A lysine on a β-strand, with several arginines nearby, marks the binding site on the target, a nitroreductase family deazaflavin-dependent oxidoreductase from Actinomycetes. The binder is a 119-residue nanobody.

Target sequence: MRGRARARFLWLIGRTLNRVTIPLARAGRGPWALVRHKGRRTGRTYETPLLAAPVQDGFVVELTYGPDVDWYRNITAAGGCVLVHRGVAHSVDRIDPCPTEAGLAAFGGARATVLRLLRRREFRFLHAV

Starting nanobody sequence: QVQLQESGGGLVQAGGSLRLSCAASGSISSFHPVGWYRQAPGKLRELVAAITTSGNTNYADSVKGRFTISRDNAKNTVYLQMNSLKAEDTAVYYCNAGRFTNEGIEDYWGQGTQVTVSS

In silico complex, binder last:
Amino acid sequence: MRGRARARFLWLIGRTLNRVTIPLARAGRGPWALVRHKGRRTGRTYETPLLAAPVQDGFVVELTYGPDVDWYRNITAAGGCVLVHRGVAHSVDRIDPCPTEAGLAAFGGARATVLRLLRRREFRFLHAV
Amino acid sequence: QVQLQESGGGLVQAGGSLRLSCAASGSISSFHPVGWYRQAPGKLRELVAAITTSGNTNYADSVKGRFTISRDNAKNTVYLQMNSLKAEDTAVYYCNAGRFTNEGIEDYWGQGTQVTVSS
């Protein structure tokens, strides 16, 4: 599957999964957090599910599709977002790089082992107020 | 429902300054984020500046160091101070405010104010 067709296919899968994961995450159920972000051109507010782990002063998040996705570009442009974790909304006012080993350590235990086996490397600190 | 009204636009010479105001008809203390967007003729709308509920600010690279966003929750007003204006800053400027509630997402826009920078 060539890059454009693969990207379209992954987009369709993501939309379908979001119909289930977003309501569950909003209710504080399941393993997913939600990032609420503002479109840098549209000005509309979106929700995107992601993996997050609580840390001192915020959360570590994992960028499953890398840093070039729209939700990450949107929160970077705005300098903040809202992160819903276990049904509770947290205001995020700063986004910093997170080294891979620090990111894996923040998830810890079985989650870190799975992420390491899946070779996940892209993590960020979201500093909550 | 909240109404947003921009003011302070106009014609200004390059190098000059303008201060835009965005007055809200209700409380803006719960809106996160509040921002200014601009759209020049033939171009896509872009985020210029944003301010979070905690007061942290972020700017497009093209305006960083020249523009300052601020908010006054007591007056339900957000400001954009624009200094060292350039011809490239000519656009319609829009105020935008959004928030999350238990019933969903609320997004509000002003009608826009024209800023024209003459060379």

All structures and effects on binding are computed, not measured. Numbering runs sequentially along each chain and follows no antibody scheme. Residues belong to the binder unless identified as the target's.

Benchmarked against the starting design, the N58D/I105D/D107K candidate ranks lower for predicted binding. In CDR2, N58 originally hydrogen-bonds to the backbone of target T76 and A77. In CDR3, I105 rests on target T45, and D107 forms a salt bridge with target K38. The candidate has no reliable pose. Placing a lysine opposite a lysine is a plausible cause, although the three substitutions are not separated.

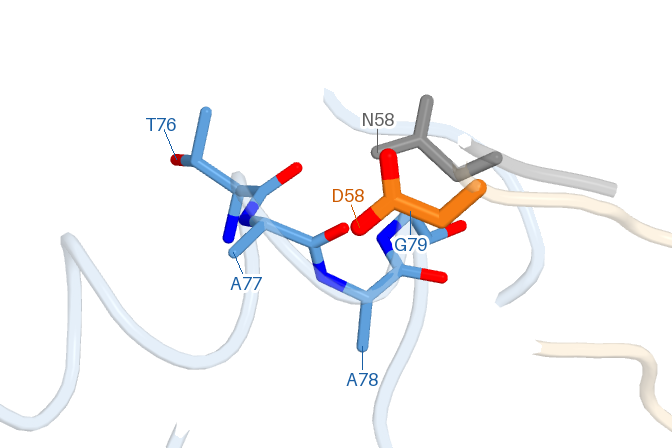
N58D is overlaid on the earlier pose near target T76, A77, A78 and G79, with the old side chain gray, the new one orange and target residues blue. Only one of the repeated predictions is pictured each time, with dashes for its possible hydrogen bonds; the text goes by what most predictions agree on, which may be fewer bonds.

Carrying P33F and N102P, the binder is predicted to be impaired in binding relative to the starting design. P33 in CDR1 lies against target K38, whereas N102 in CDR3 has no stable partner. The candidate cannot be placed with confidence. Removing one proline and adding another may alter the loop conformations, but the contacts do not establish a cause.

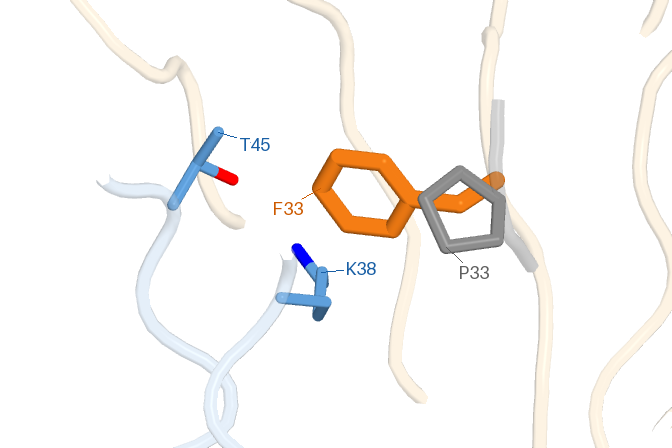
P33F is overlaid on the earlier pose beside target K38 and T45.

With T53V, N102P and I105A, affinity for the target is expected to increase greatly. In CDR2, V53 grazes target S91 and V129, where threonine makes no lasting contact. The P102 backbone gains a hydrogen bond to target R36, and A105 keeps the contact with target T45. Elsewhere, N96 gains a hydrogen bond to the backbone of target G43, while R45 loses one to that of target T42. A smaller residue at 105 may let CDR3 settle more closely, though credit belongs to the set. This candidate becomes the running best.

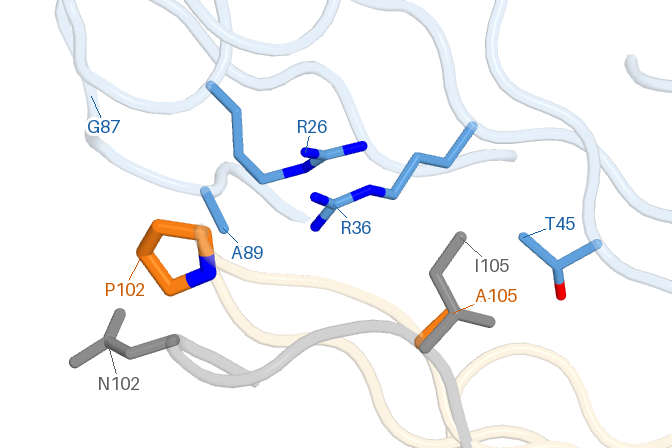
N102P and I105A appear near target R26, R36 and T45, with the old binder overlaid on the new pose.

Against the running best, the N56K/T101Q candidate loses on predicted affinity. N56 in CDR2 hydrogen-bonds to both the side chain and backbone of target D93. Lysine gives up these bonds and brings a positive charge close to target R94. Because Q101 in CDR3 retains the backbone hydrogen bond that T101 makes to target R36, the lysine is the likelier cause.

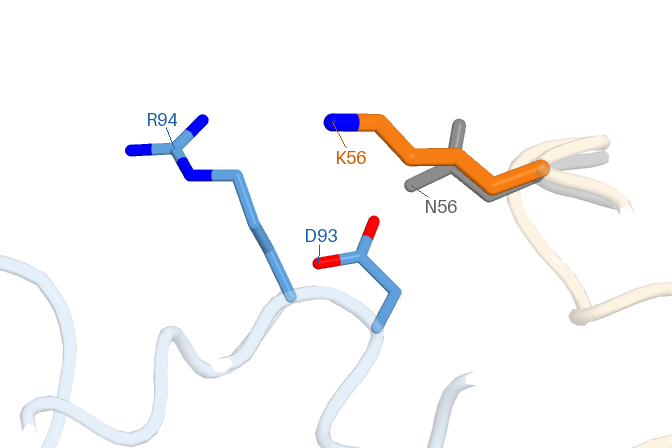
N56K is shown with target D93 and R94.

For the G98Y candidate, modelled target affinity is far lower than for the running best. G98 in CDR3 only brushes target K38, and with tyrosine there, no dependable binding arrangement emerges. This single substitution suggests that the position lacks room for an aromatic ring.

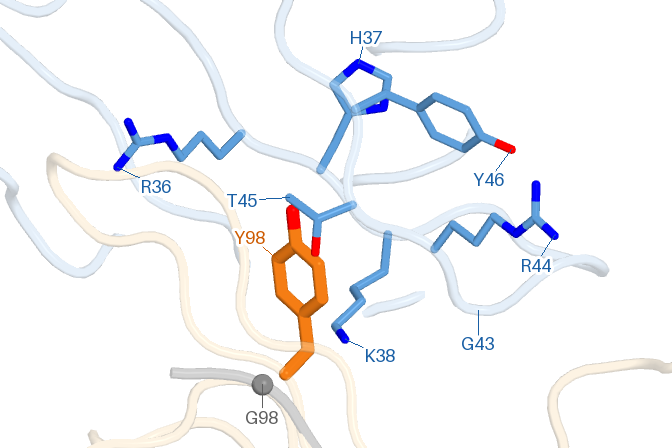
G98Y is overlaid on the earlier pose among target residues including R36, K38 and T45.

The computed affinity of the A105F/D107Q candidate, set against the running best, comes out far behind. A105 sits against target T45, while D107 hydrogen-bonds to that threonine and pairs with target K38. The candidate's pose is uncertain. Glutamine cannot supply the charge for the salt bridge, and phenylalanine may crowd the strand, so either CDR3 change could be responsible.

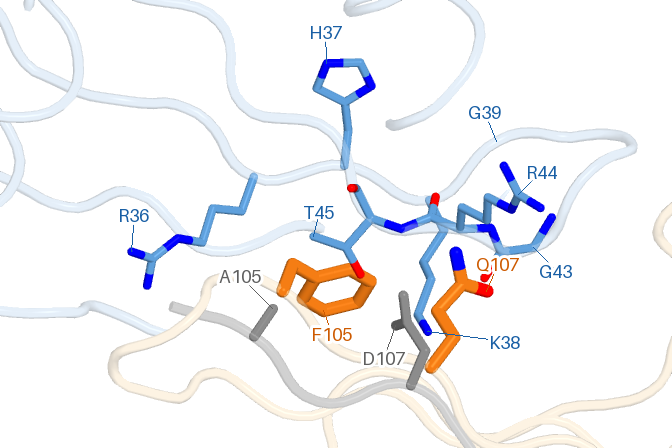
D107Q and A105F are overlaid on the earlier pose near target K38, R44 and T45.

Benchmarked against the running best, the P33F candidate ranks higher for predicted binding. Phenylalanine keeps the contact with target K38 and also reaches target A78, probably covering more nonpolar surface. Neighboring H32 exchanges its contacts with target C81, S91 and V92 for packing against target V82. The same substitution accompanies a loss when paired with N102P in the starting design, so its value appears to depend on the surrounding sequence. P33F is carried forward.

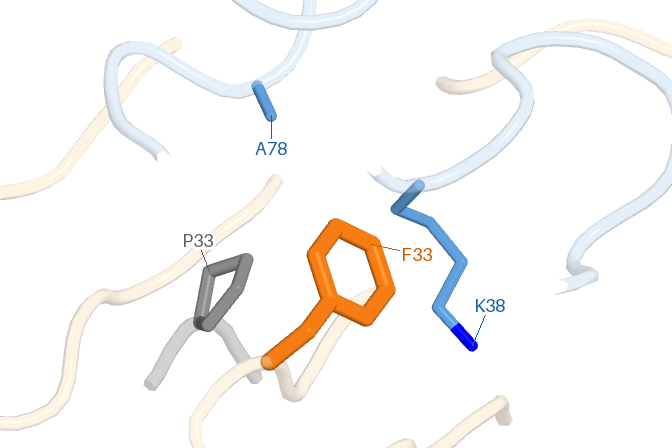
P33F is shown with target K38 and A78.

Carrying F33Y and S54K, the binder is severely impaired in modelled binding relative to the running best. F33 lies against target K38 and A78, and S54 in CDR2 hydrogen-bonds to target D93 and touches target V129. No trustworthy pose remains. The tyrosine hydroxyl may be hard to accommodate, and lysine may be too long to replace serine despite the nearby acid.

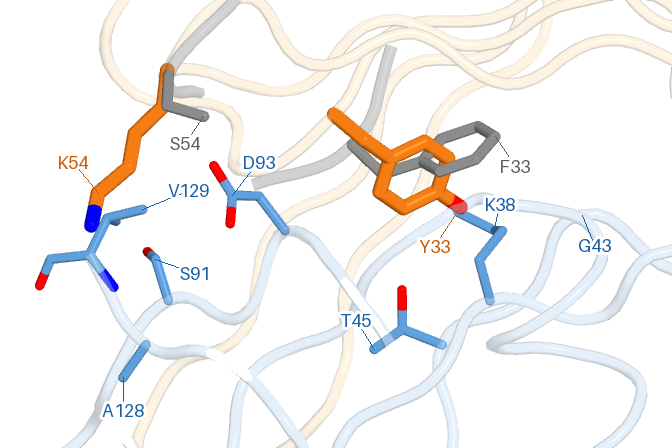
F33Y and S54K are overlaid on the earlier pose with target residues including K38, D93 and V129.

With F33N, affinity is expected to decrease sharply from that of the running best. The ring that spans target K38 and A78 is removed, and the binder no longer docks convincingly. A short polar amide is probably a poor match for the alanine methyl group and the aliphatic part of the lysine.

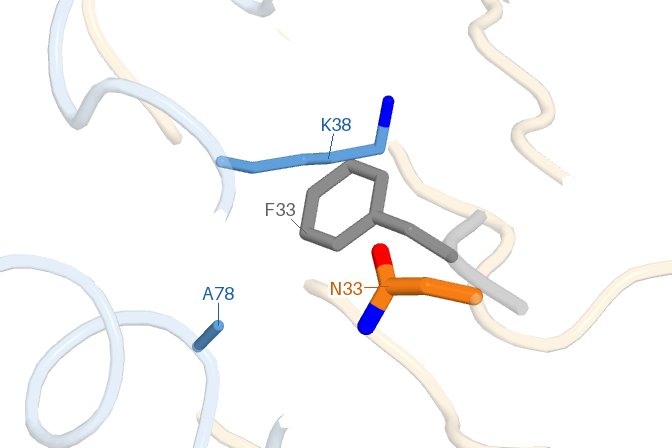
F33N is shown beside target K38 and A78.

Against the running best, the G98A/P102N candidate wins on predicted affinity. A98, like glycine, only skims target K38. P102 has no persistent contact in the running best, whereas the restored asparagine hydrogen-bonds to target R36, rests against target R26 and bonds to it through the binder backbone. F100 also gains packing against target H37, T45 and V82, although some contacts with target R41 and G43 lapse. CDR3 thus appears better seated, with neither substitution isolated as the cause. Both are carried forward.

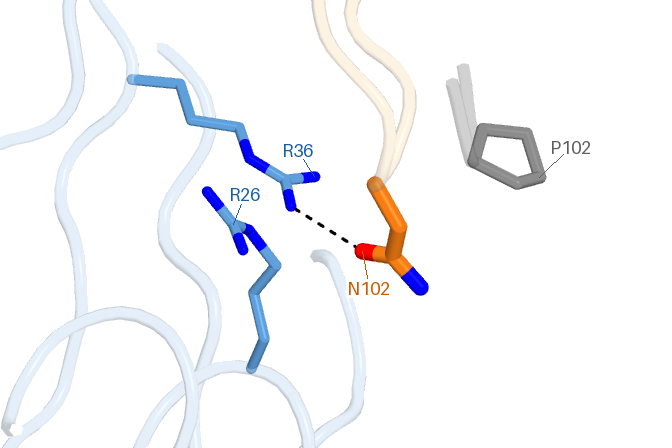
P102N is shown with target R26 and R36.

For the H32N/F33Y/A105I candidate, computed target affinity is far lower than for the running best. H32 ordinarily meets target V82, F33 meets target K38 and A78, and A105 meets target T45. None of the replacements holds a stable contact. The binder shifts, and framework residues Y37 and L47 lose their hydrogen bonds to the backbone of target G39 and R40, so the disruption extends beyond the altered loops.

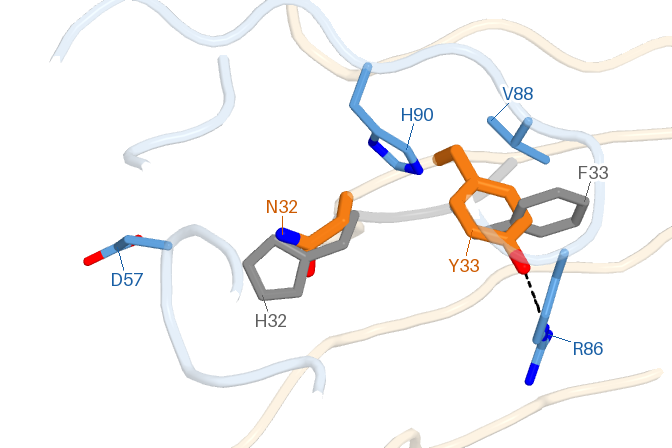
F33Y and H32N appear with target D57, R86, V88 and H90, with the old binder overlaid on the new pose.

The predicted affinity of the F33P/S54R/A105I candidate, set against the running best, comes out far behind. Proline still touches target K38 and A78, and isoleucine extends from target T45 to target R36 and H37. Arginine, however, forfeits the S54 hydrogen bond to target D93 and approaches the like charge of target R94. Repulsion may contribute, as may packing lost by H32, Y37 and L47. The wider reach of I105 does not rescue the combination.

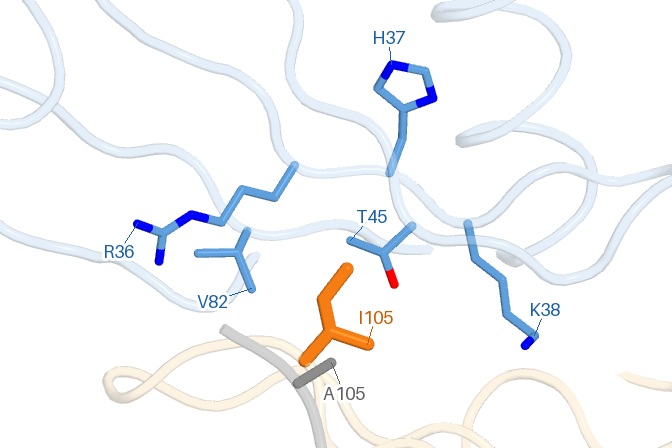
A105I appears near target R36, H37 and T45, with the old binder overlaid on the new pose.

Benchmarked against the running best, the N56H/A105E/D107N candidate ranks lower for modelled binding. Histidine reduces the hydrogen bond with the backbone of target D93 to a glancing contact. E105 adds hydrogen bonds to target T45, while N107 trades the salt bridge with target K38 for a hydrogen bond to the backbone of target G43. N102 also loses its bond to target R26. The new polar contacts apparently fail to repay those removed.

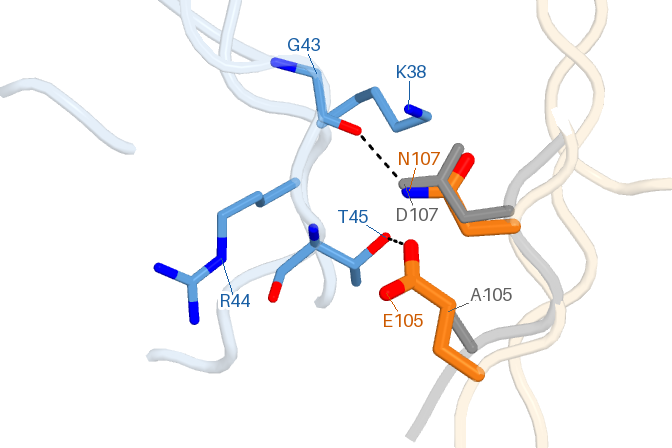
D107N and A105E are shown with target K38, G43, R44 and T45.

Carrying S54G and F100L, the binder is predicted to be greatly impaired relative to the running best. Glycine lacks the hydroxyl with which S54 can engage target D93. F100 in CDR3 lies across target R36, H37, K38, T45 and V82, a surface that leucine probably covers less well than a flat ring. The candidate yields no credible pose, and the two effects cannot be distinguished.

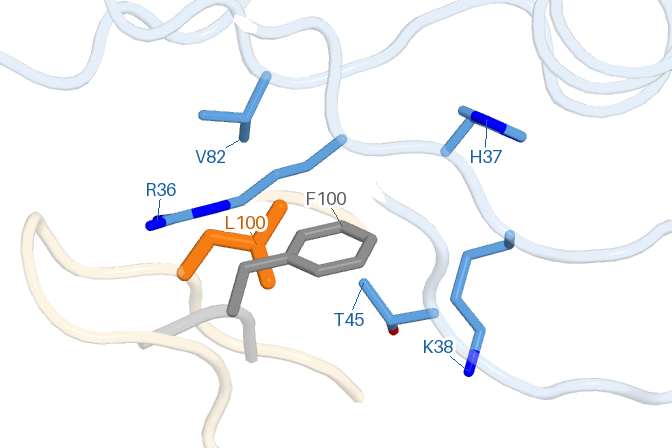
F100L is shown among target R36, H37, K38, T45 and V82.

With A105M, affinity is expected to fall far below that of the running best. Alanine fits against target T45, whereas methionine leaves the binder without a well-defined placement. As the only change, it supports the inference that space at this CDR3 position is limited, even for a flexible hydrophobic chain.

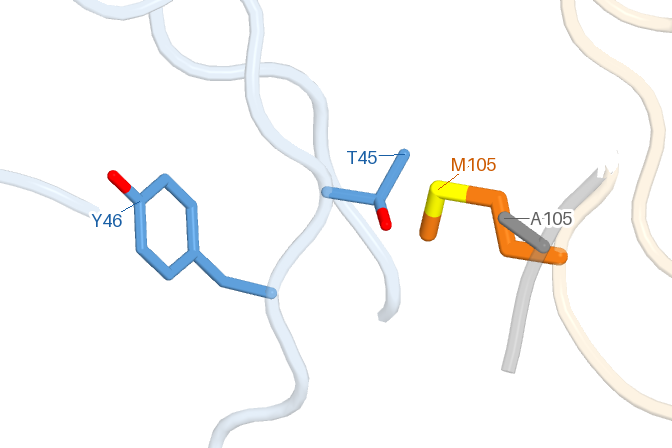
A105M is overlaid on the earlier pose beside target T45 and Y46.

Against the running best, the V34S/T52G/A105I candidate loses heavily on computed affinity. Position 34 in CDR1 has no lasting target contact with either side chain, so any effect there may act through the nanobody fold. Glycine removes the packing of T52, in CDR2, against target D93, although S54 and N56 gain contact there. I105 still meets target T45, but F100 loses target H37 and N102 loses target R26, consistent with added bulk displacing CDR3.

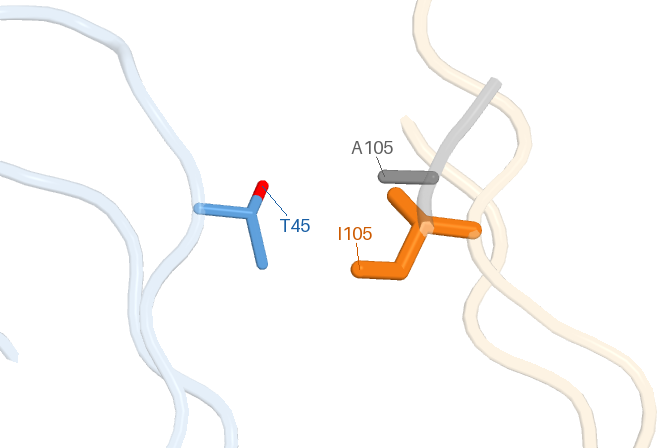
A105I is shown beside target T45.

For the H32K/F33S/V53S candidate, predicted target affinity is far lower than for the running best. The binder adopts a different pose. Residue 32 leaves target V82 and hydrogen-bonds to the backbone of target A128, while residue 33 leaves target K38 and A78 for faint contact with target V88 and H90. S53 grazes target V129, where valine has no steady partner. Loss of the CDR1 rings plausibly undermines the original orientation.

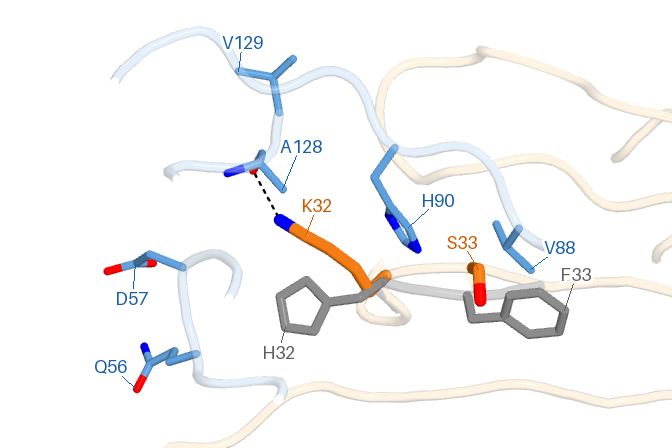
H32K and F33S appear near target V88, H90 and A128, with the old binder overlaid on the new pose.

The best design overall is the G98A/P102N candidate, which differs from the start by P33F, T53V, G98A and I105A. It ranks far above the starting design for predicted binding, and its interface is modelled with confidence.

Final nanobody sequence: QVQLQESGGGLVQAGGSLRLSCAASGSISSFHFVGWYRQAPGKLRELVAAITVSGNTNYADSVKGRFTISRDNAKNTVYLQMNSLKAEDTAVYYCNAARFTNEGAEDYWGQGTQVTVSS

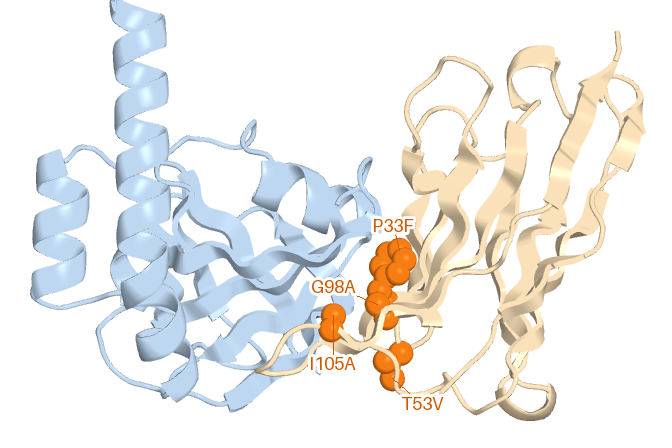
The final complex is shown with the target pale blue, the binder pale orange and side chains that differ from the start as orange spheres.

The predictions favor a binder that surrounds target K38 with phenylalanines at 33 and 100, a hydrogen-bonding asparagine at 96 and an acidic side chain at 107. Single substitutions support the ring at 33, whereas the preferences at 100 and 107 rest on combined changes, and that at 96 on contacts alone. Small residues suit 98 and 105, and asparagine at 102 can engage target R26 and R36. In CDR2, compact neutral polar residues at 52, 54 and 56 meet target D93, and N58 bonds to the backbone of target T76 and A77. H32 covers target V82, while framework Y37, L47 and W109 hold the target segment from G39 to G43. The predictions disfavor bulk at 98 or 105 and a small polar residue at 33. With less certainty, they also argue against tyrosine at 33, loss of the negative charge at 107, and positive charge at 54 or 56, where target R94 lies next to the acidic target D93.